# A minibinder against cytokinin riboside 5'-monophosphate phosphoribohydrolase

A tyrosine on a β-strand is the landmark of this site on the target, cytokinin riboside 5'-monophosphate phosphoribohydrolase. Around it, loops and helices present a mixture of hydrophobic and charged side chains. A 72-residue minibinder meets this surface with its second and third helices.

Target sequence: MSIEIKKDLEKFATIPNFKSPVTFFGSARLKDHNPYCIKAKALAKRCVEEGFCVISGGGGGIMKAANEGAFEQDAKFISSVGFNILLPHEQKLNDFVEYSITFESLAIRKMALIEKSFAFVIFPGGFGTLDELLDVLTLKQLNFKKHIPIILYGKDFWQSLDDFVKNSLLKLKVIDKNDLSKYIISDEIEEIIQILKENNENFSRNEWRS

Starting binder: GLVEALKALIRASPPLSAAGPIRALAQRLLAAGIIDLDEYARVRRVNRRFFLRGYRRKHGLPPGDDDDDDDD

Modelled complex:
């Protein structure tokens, strides 16, 4: 484990600064014809058209759809990135990735997916997707990612989580009222693109402030 | 130069099986600082075009707009 972590940290250190990266999280299990995969592909296409690099976990489902949407654009920059994990059933990198690293540590892979991203778009998924969502929410709550958008795609899917946050976490006062504004739920691709473009402009003006 | 050599090796490979070792080499050169990210992107753009061409043919899909383009 220690040797695997050291090797993964060395791989992590080689990651270049991609152009305005946006990380997509979501289910590895949804098939290409699923409406969320169709929307992930369309949103990723729009991201690359607007000059954003798309990052995913490099697997199937939402990750493959996002990488495919980005890859199909004839961009002059690296537009499709995958950070996958060496697992017996999910070790296969999808076919639409231009830059990839295979990690052996789930923790270091998650660092790679999060560390340099300008925004997060989170499609429906399972516990791995929820883990990633809660990680980026915690980082934003603690001001490590203060201005970075966290966008939950799919009002119908995310409504139960939004209700839980409001009716349980806020009600018990384990979060503050202003924490409700740390994520956005949307079904509208062009609304999401506008949020990404506005954040990118603000980041460029404040880039030298770490 | 080195970027043009890497592009030529990709073009000499079969599209759907193409460029795995060449991609790995290019990515190591990027990691070592021998080529920069723009140079890596130029190599990868050729591979992307060749892969998509092969993928569309294999699945009976129409050719893409860039199937006849040579890279700059």
């Amino acid at each position: 484990m220690s040797i695997e972590i050291k090797k993964d940290l060395e791989k992590f250190a080689t990651i270049p600064n991609f152009k305005s990266p946006v990380t997509f999280f979501g289910s590895a299990r949804l098939k290409d014809h699923n409406p969320y995969c169709i929307k992930a592909k369309a949103l990723a296409k729009r991201c690359v058209e607007e000059g954003f690099c798309v990052i995913s976990g490099g697997g199937g489902g939402i990750m493959k759809a996002a990488n495919e949407g980005a890859f199909e654009q004839d961009a002059k920059f690296i537009s499709s990135v995958g950070f996958n994990i060496l697992l017996p059933h999910e070790q296969k990198l999808n076919d639409f990735v231009e830059y990839s690293i295979t990690f052996e540590s789930l923790a270091i892979r998650k660092m790679a997916l999060i560390e340099k991203s300008f925004a997060f778009v989170i499609f429906p998924g399972g516990f791995g997707t929820l883990d990633e969502l809660l990680d980026v929410l915690t980082l934003k709550q603690l001001n490590f990612k203060k201005h970075i958008p966290i966008i939950l795609y799919g009002k119908d899917f995310w409504q139960s989580l939004d209700d839980f946050v409001k009716n349980s976490l806020l009600k018990l006062k384990v979060i503050d009222k202003n924490d409700l504004s740390k994520y956005i739920i949307s079904d509208e691709i062009e609304e999401i693109i506008q949020i990404l473009k506005e954040n990118n402009e603000n980041f460029s003006r404040n880039e030298w402030r770490s | 130069g080195l970027v043009e050599a890497l592009k030529a090796l990709i073009r000499a490979s079969p599209p759907l099986s193409a460029a795995g070792p060449i991609r790995a080499l290019a990515q190591r050169l990027l990691a070592a600082g021998i080529i920069d990210l723009d140079e890596y992107a130029r190599v990868r753009r050729v591979n992307r075009r060749f892969f998509l061409r092969g993928y569309r043919r294999k699945h009976g899909l129409p050719p893409g707009d860039d199937d006849d383009d040579d890279d700059d």

All structures and outcomes here come from computation, and none from measurement. Each variant is compared with the baseline, the best design up to that point.

## Y40→R + Y55→L

Both tyrosines lie in binder helix 3. Y40 rests against target I78 and Y99 and hydrogen-bonds to the backbone of target E98, while Y55 touches target F96. The variant is predicted to be a far worse binder than the baseline, and it cannot be placed reliably on the target. Lost aromatic packing is a likely cause, though the two mutations cannot be judged separately.

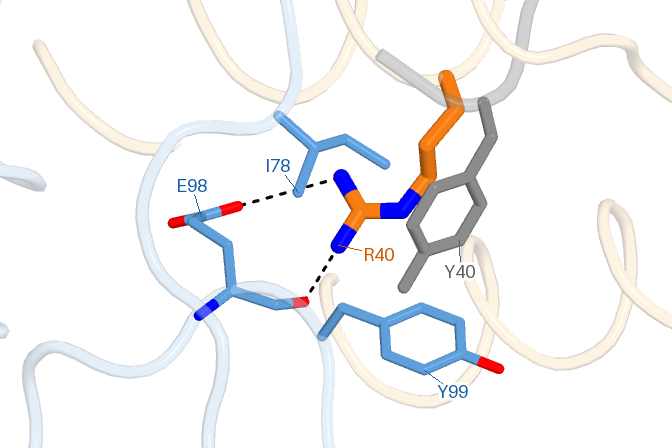
Y40→R beside target I78, E98 and Y99, with the old side chain gray, the new one orange and target residues blue. Each close-up shows one of several predicted models, with close polar atoms joined by dashes; the text counts only contacts that most of the models share.

## L52→F

Binder L52, in helix 3, lies against target F71 and E72. Grafting L52→F onto the baseline loosens its predicted grip. The ring keeps both neighbours and reaches target D74, but binder R48, while gaining packing against target E98, loses its hydrogen bonds to the backbone of target F71 and Q73. The extra bulk may displace this arginine.

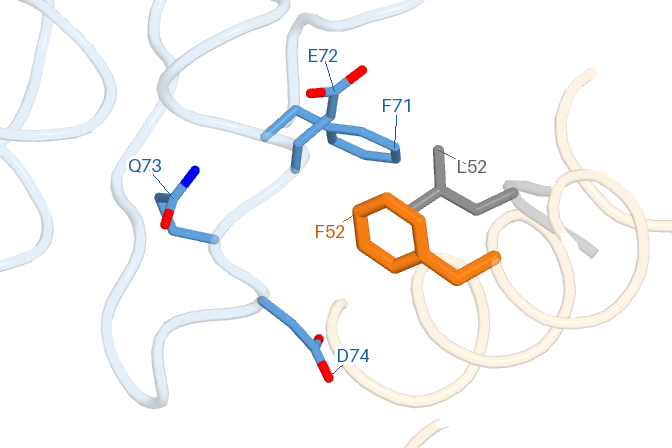
L52→F beside target F71, E72, Q73 and D74.

## I10→V

I10 sits in binder helix 1 and makes no lasting contact with the target. The variant is expected to keep about the affinity of the baseline, and is not adopted. Valine makes no contact either, so the missing carbon probably matters little to the interface.

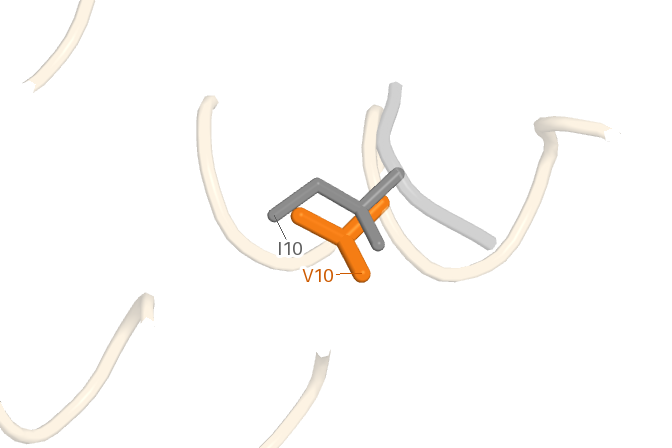
I10→V, with no target residue near enough to draw.

## R45→N + R49→N

Both arginines of binder helix 3 form salt bridges with target D74. R45 also hydrogen-bonds to that residue's backbone and lies against the like-charged target K76. Carrying the two asparagines, the binder is predicted to attach far less firmly, and no dependable binding arrangement emerges. Short, neutral amides presumably cannot replace the charge pairing, although each mutation's share is unknown.

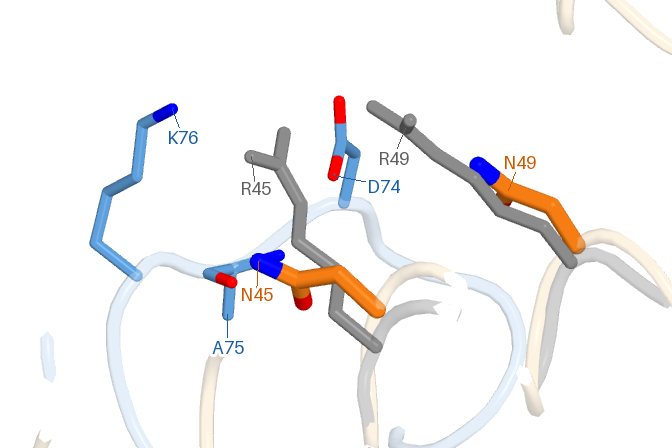
R45→N + R49→N beside target D74, A75 and K76.

## Y40→F + F50→R

In binder helix 3, Y40 touches target I78, Y99 and the E98 backbone, whereas F50 has no regular partner on the target. The binder with both mutations is expected to bind more avidly and becomes the baseline. F40 keeps the ring packing without the hydrogen bond, R50 makes no stable contact, and binder L37 loses touch with target F18. These contacts do not explain the gain, and neither mutation can be credited alone.

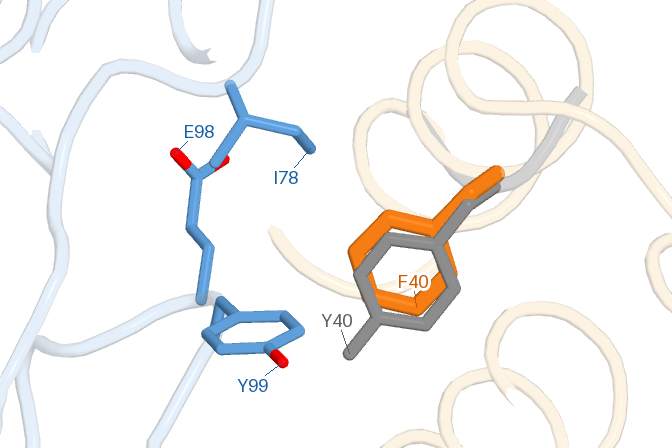
Y40→F beside target I78, E98 and Y99.

## Q27→R

Q27, in binder helix 2, leans on target Y99 and hydrogen-bonds to the backbone of target S100. In this variant, predicted recognition of the target is far poorer, and the complex has no well-defined geometry. The longer, charged arginine probably cannot fit against the strand as glutamine does.

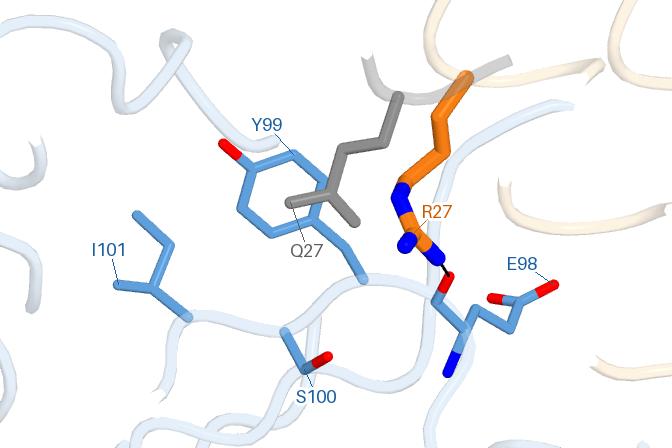
Q27→R beside target E98, Y99, S100 and I101.

## F40→N

The ring of binder F40 covers target I78 and Y99. The asparagine variant is computed to be a far worse binder than the baseline, with no reliable placement. A small polar amide would be a poor cover for these two large side chains, which may account for the loss.

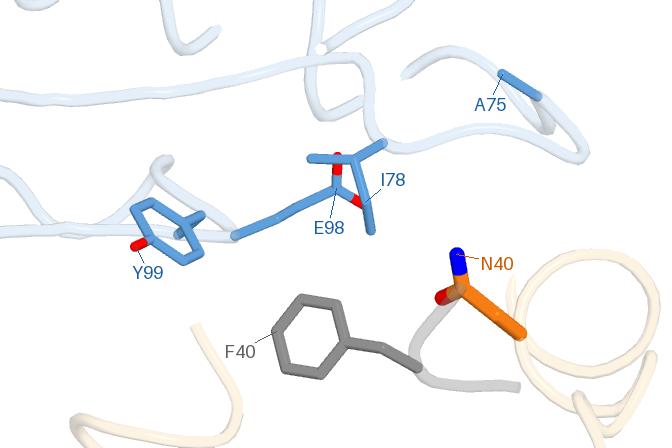
F40→N, laid onto the earlier design's pose, beside target A75, I78, E98 and Y99.

## L52→F alongside F40 and R50

Binder L52 still touches target F71 and E72. Grafting L52→F onto this baseline greatly loosens its modelled grip. The ring retains both contacts and adds target F96, so the contacts alone do not explain the loss. Both results at this position suggest that leucine suits the available space better.

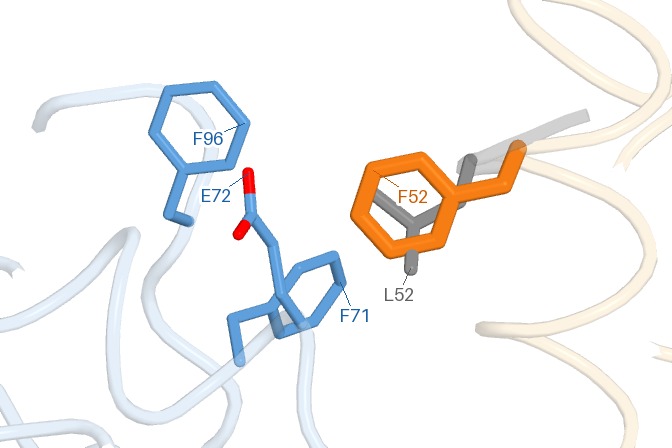
L52→F beside target F71, E72 and F96.

## A26→S

A26 neighbours Q27 in binder helix 2 and has no persistent target contact. The variant is predicted to gain affinity, and S26 is carried forward. Serine does not engage the target either, leaving the improvement unexplained by contacts.

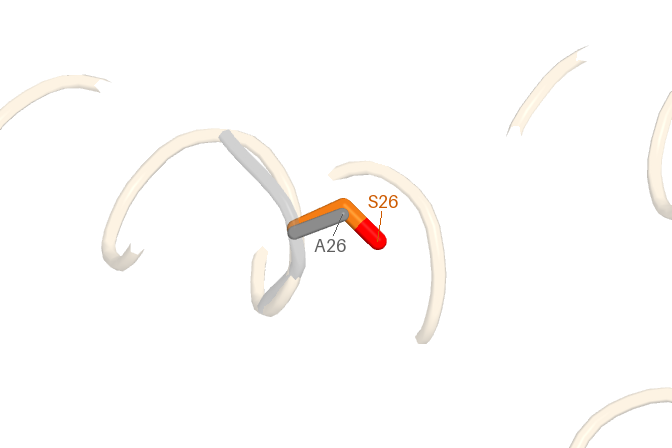
A26→S, with no target residue near enough to draw.

## F40→Y

This mutation returns a hydroxyl to binder F40, which lies against target I78 and Y99. Carrying F40→Y, the binder is expected to attach about as firmly, and F40 stays. Tyrosine keeps the packing and regains the hydrogen bond to the target E98 backbone, apparently for little net benefit. This hints that the earlier paired gain owed something to F50→R, although that mutation has not been tried alone.

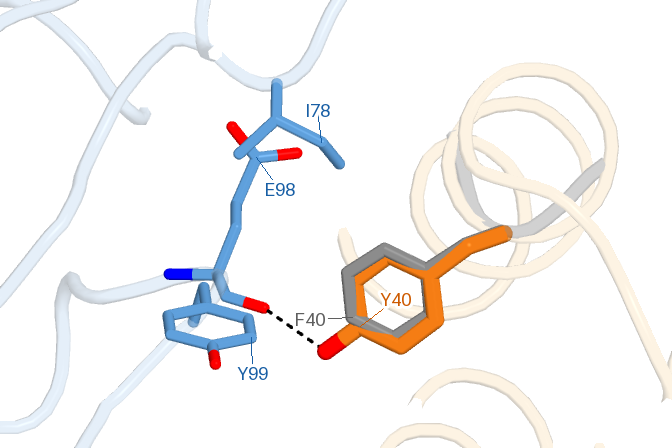
F40→Y beside target I78, E98 and Y99.

## D69→L

D69, in the binder's acidic tail, comes close to the like-charged target D74. The binder with D69→L is predicted to bind about as avidly as the baseline, which is retained. Leucine only grazes D74. Any repulsion it relieves is probably small, perhaps because the tail can move away.

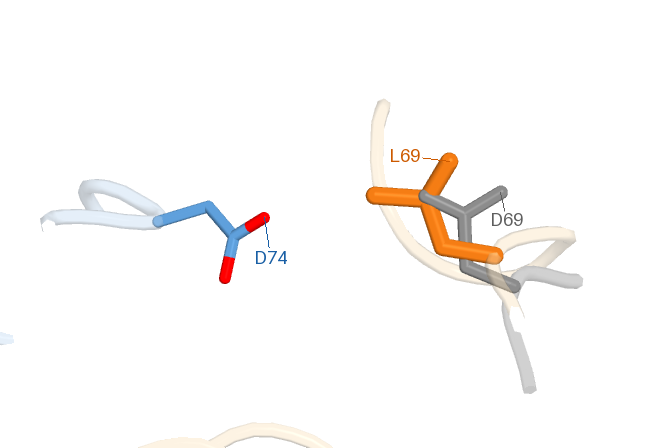
D69→L beside target D74.

## Q27→N

Binder Q27 touches both target Y99 and the S100 backbone, and asparagine offers the same amide on a chain one carbon shorter. Modelled recognition is far poorer in this variant. N27 keeps the hydrogen bond but loses the contact with Y99, while binder R48 gains packing against target D74. The hydrogen bond by itself therefore appears insufficient.

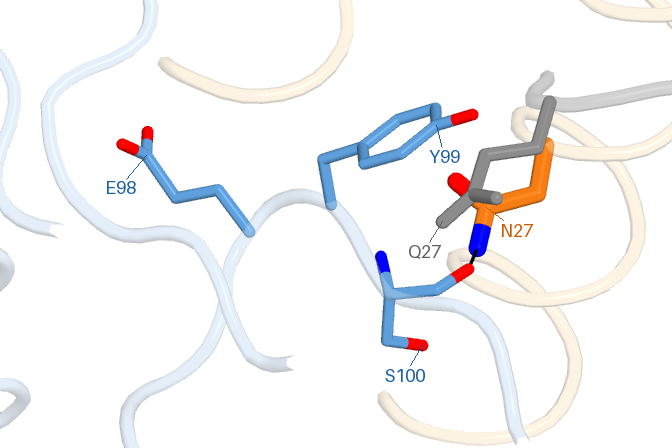
Q27→N beside target E98, Y99 and S100.

## Q27→L + F40→L

Binder Q27 and F40 share target Y99, with Q27 also bonding to target S100 and F40 touching target I78. The double variant is predicted to be a far worse binder than the baseline. L27 touches Y99 but cannot make the hydrogen bond, and L40 reaches only I78. Binder R23, R44 and R48 each lose a contact with target E98, while binder L37 picks up target F18 and I78. Hydrophobicity alone seems not to reproduce the fit, though the loss cannot be assigned to either leucine.

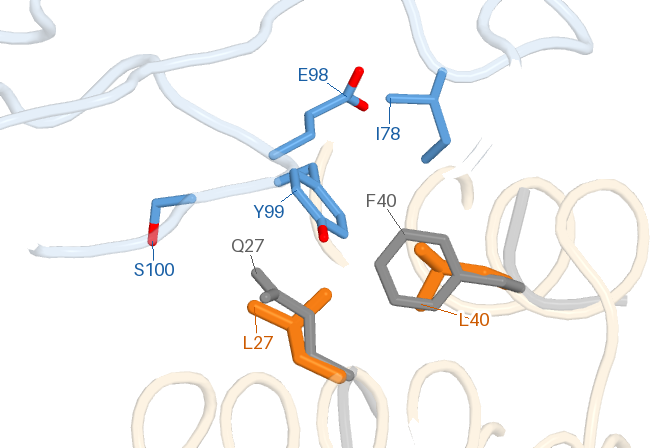
Q27→L + F40→L beside target I78, E98, Y99 and S100.

## R44→M

R44, in binder helix 3, rests on target I78 and hydrogen-bonds to the backbone of target E98. Grafting R44→M onto the baseline improves its predicted grip, and the mutation is kept. Methionine gives up the hydrogen bond and fits against both I78 and E98. Binder R23 gains packing against target V97, and binder R48 against target D74. A flexible nonpolar chain plausibly suits the surface beside I78 better than a charged one.

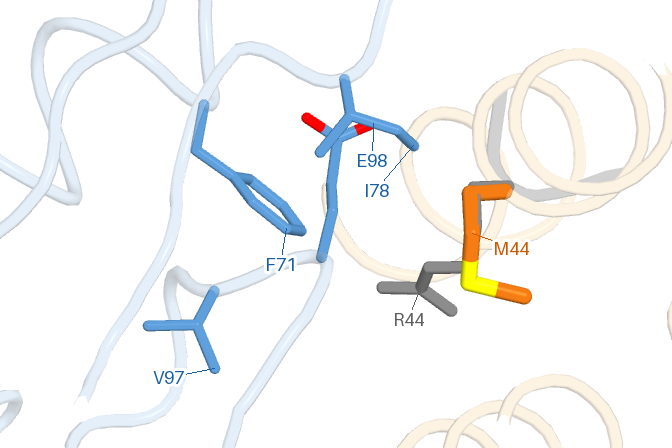
R44→M beside target F71, I78, V97 and E98.

## S17→A

S17 lies in a binder loop without a lasting target contact. The variant is expected to keep roughly the affinity of the baseline, and S17 stays. Alanine likewise makes no contact, suggesting that the hydroxyl contributes little.

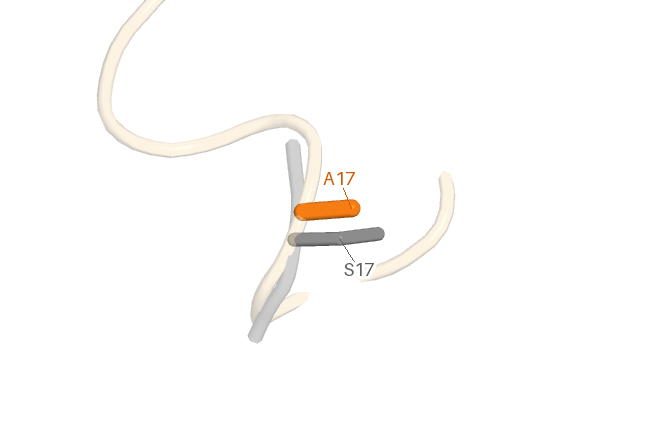
S17→A, with no target residue near enough to draw.

## F40→N alongside S26 and M44

Binder F40, now one helical turn from M44, still spans target I78 and Y99. Carrying F40→N, the binder is computed to attach far less firmly, again without a trustworthy placement. The nearby methionine apparently cannot stand in for the ring.

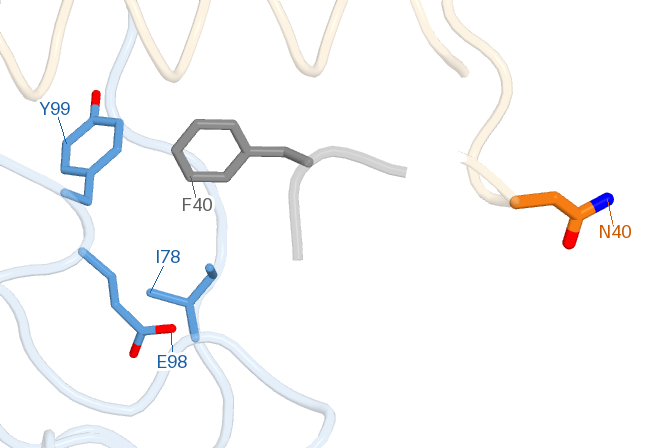
F40→N, laid onto the earlier design's pose, beside target I78, E98 and Y99.

## F40→Y alongside S26 and M44

Here binder F40, against target I78 and Y99, becomes tyrosine. The binder with F40→Y is predicted to bind about as avidly as the baseline, which is unchanged. The packing persists and the hydrogen bond to the target E98 backbone returns. Its value may be offset by the cost of stripping water from the hydroxyl.

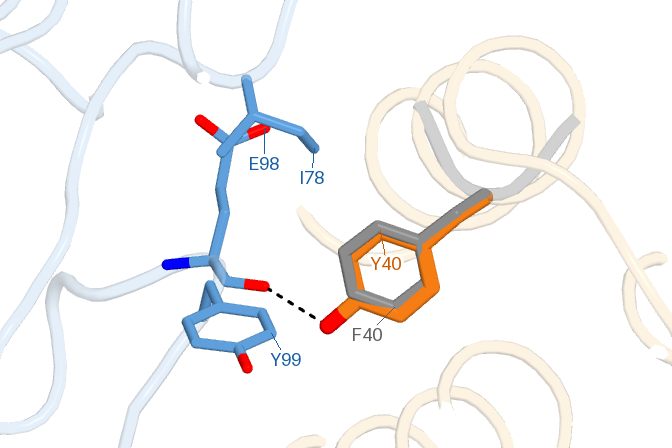
F40→Y beside target I78, E98 and Y99.

## A26→S + Y40→F + R44→M + F50→R

The best design carries these four mutations and is predicted to bind far better than the starting one, with a confidently modelled interface.

Final binder: GLVEALKALIRASPPLSAAGPIRALSQRLLAAGIIDLDEFARVMRVNRRRFLRGYRRKHGLPPGDDDDDDDD

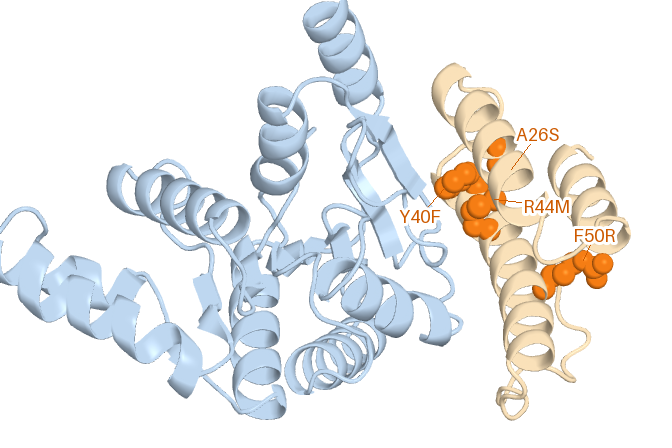
The whole final complex, with the target pale blue, the binder pale orange and side chains that differ from the start as orange spheres.

## What this target wants from a binder

The predictions favor close cover of target I78 and Y99. On the binder, this means an aromatic ring at position 40, either phenylalanine or tyrosine, and methionine in preference to arginine at 44. Position 27 is best served by glutamine, which both touches Y99 and bonds to the target S100 backbone.

Further along helix 3, the favored design pairs R45, R48 and R49 with target D74, and R48 also with target E98. Binder F51, L52 and Y55 cover the patch around target F71 and F96. Of these six positions, only 52 is tested alone. Binder S26 and R50 accompany predicted gains without steady target contact, while the mutations at 10, 17 and 69 make little difference.

The predictions disfavor asparagine at binder position 40, arginine or asparagine at 27, and phenylalanine at 52. They also disfavor replacing the rings at 40 and 55 together, placing leucines at both 27 and 40, and exchanging both R45 and R49 for asparagine.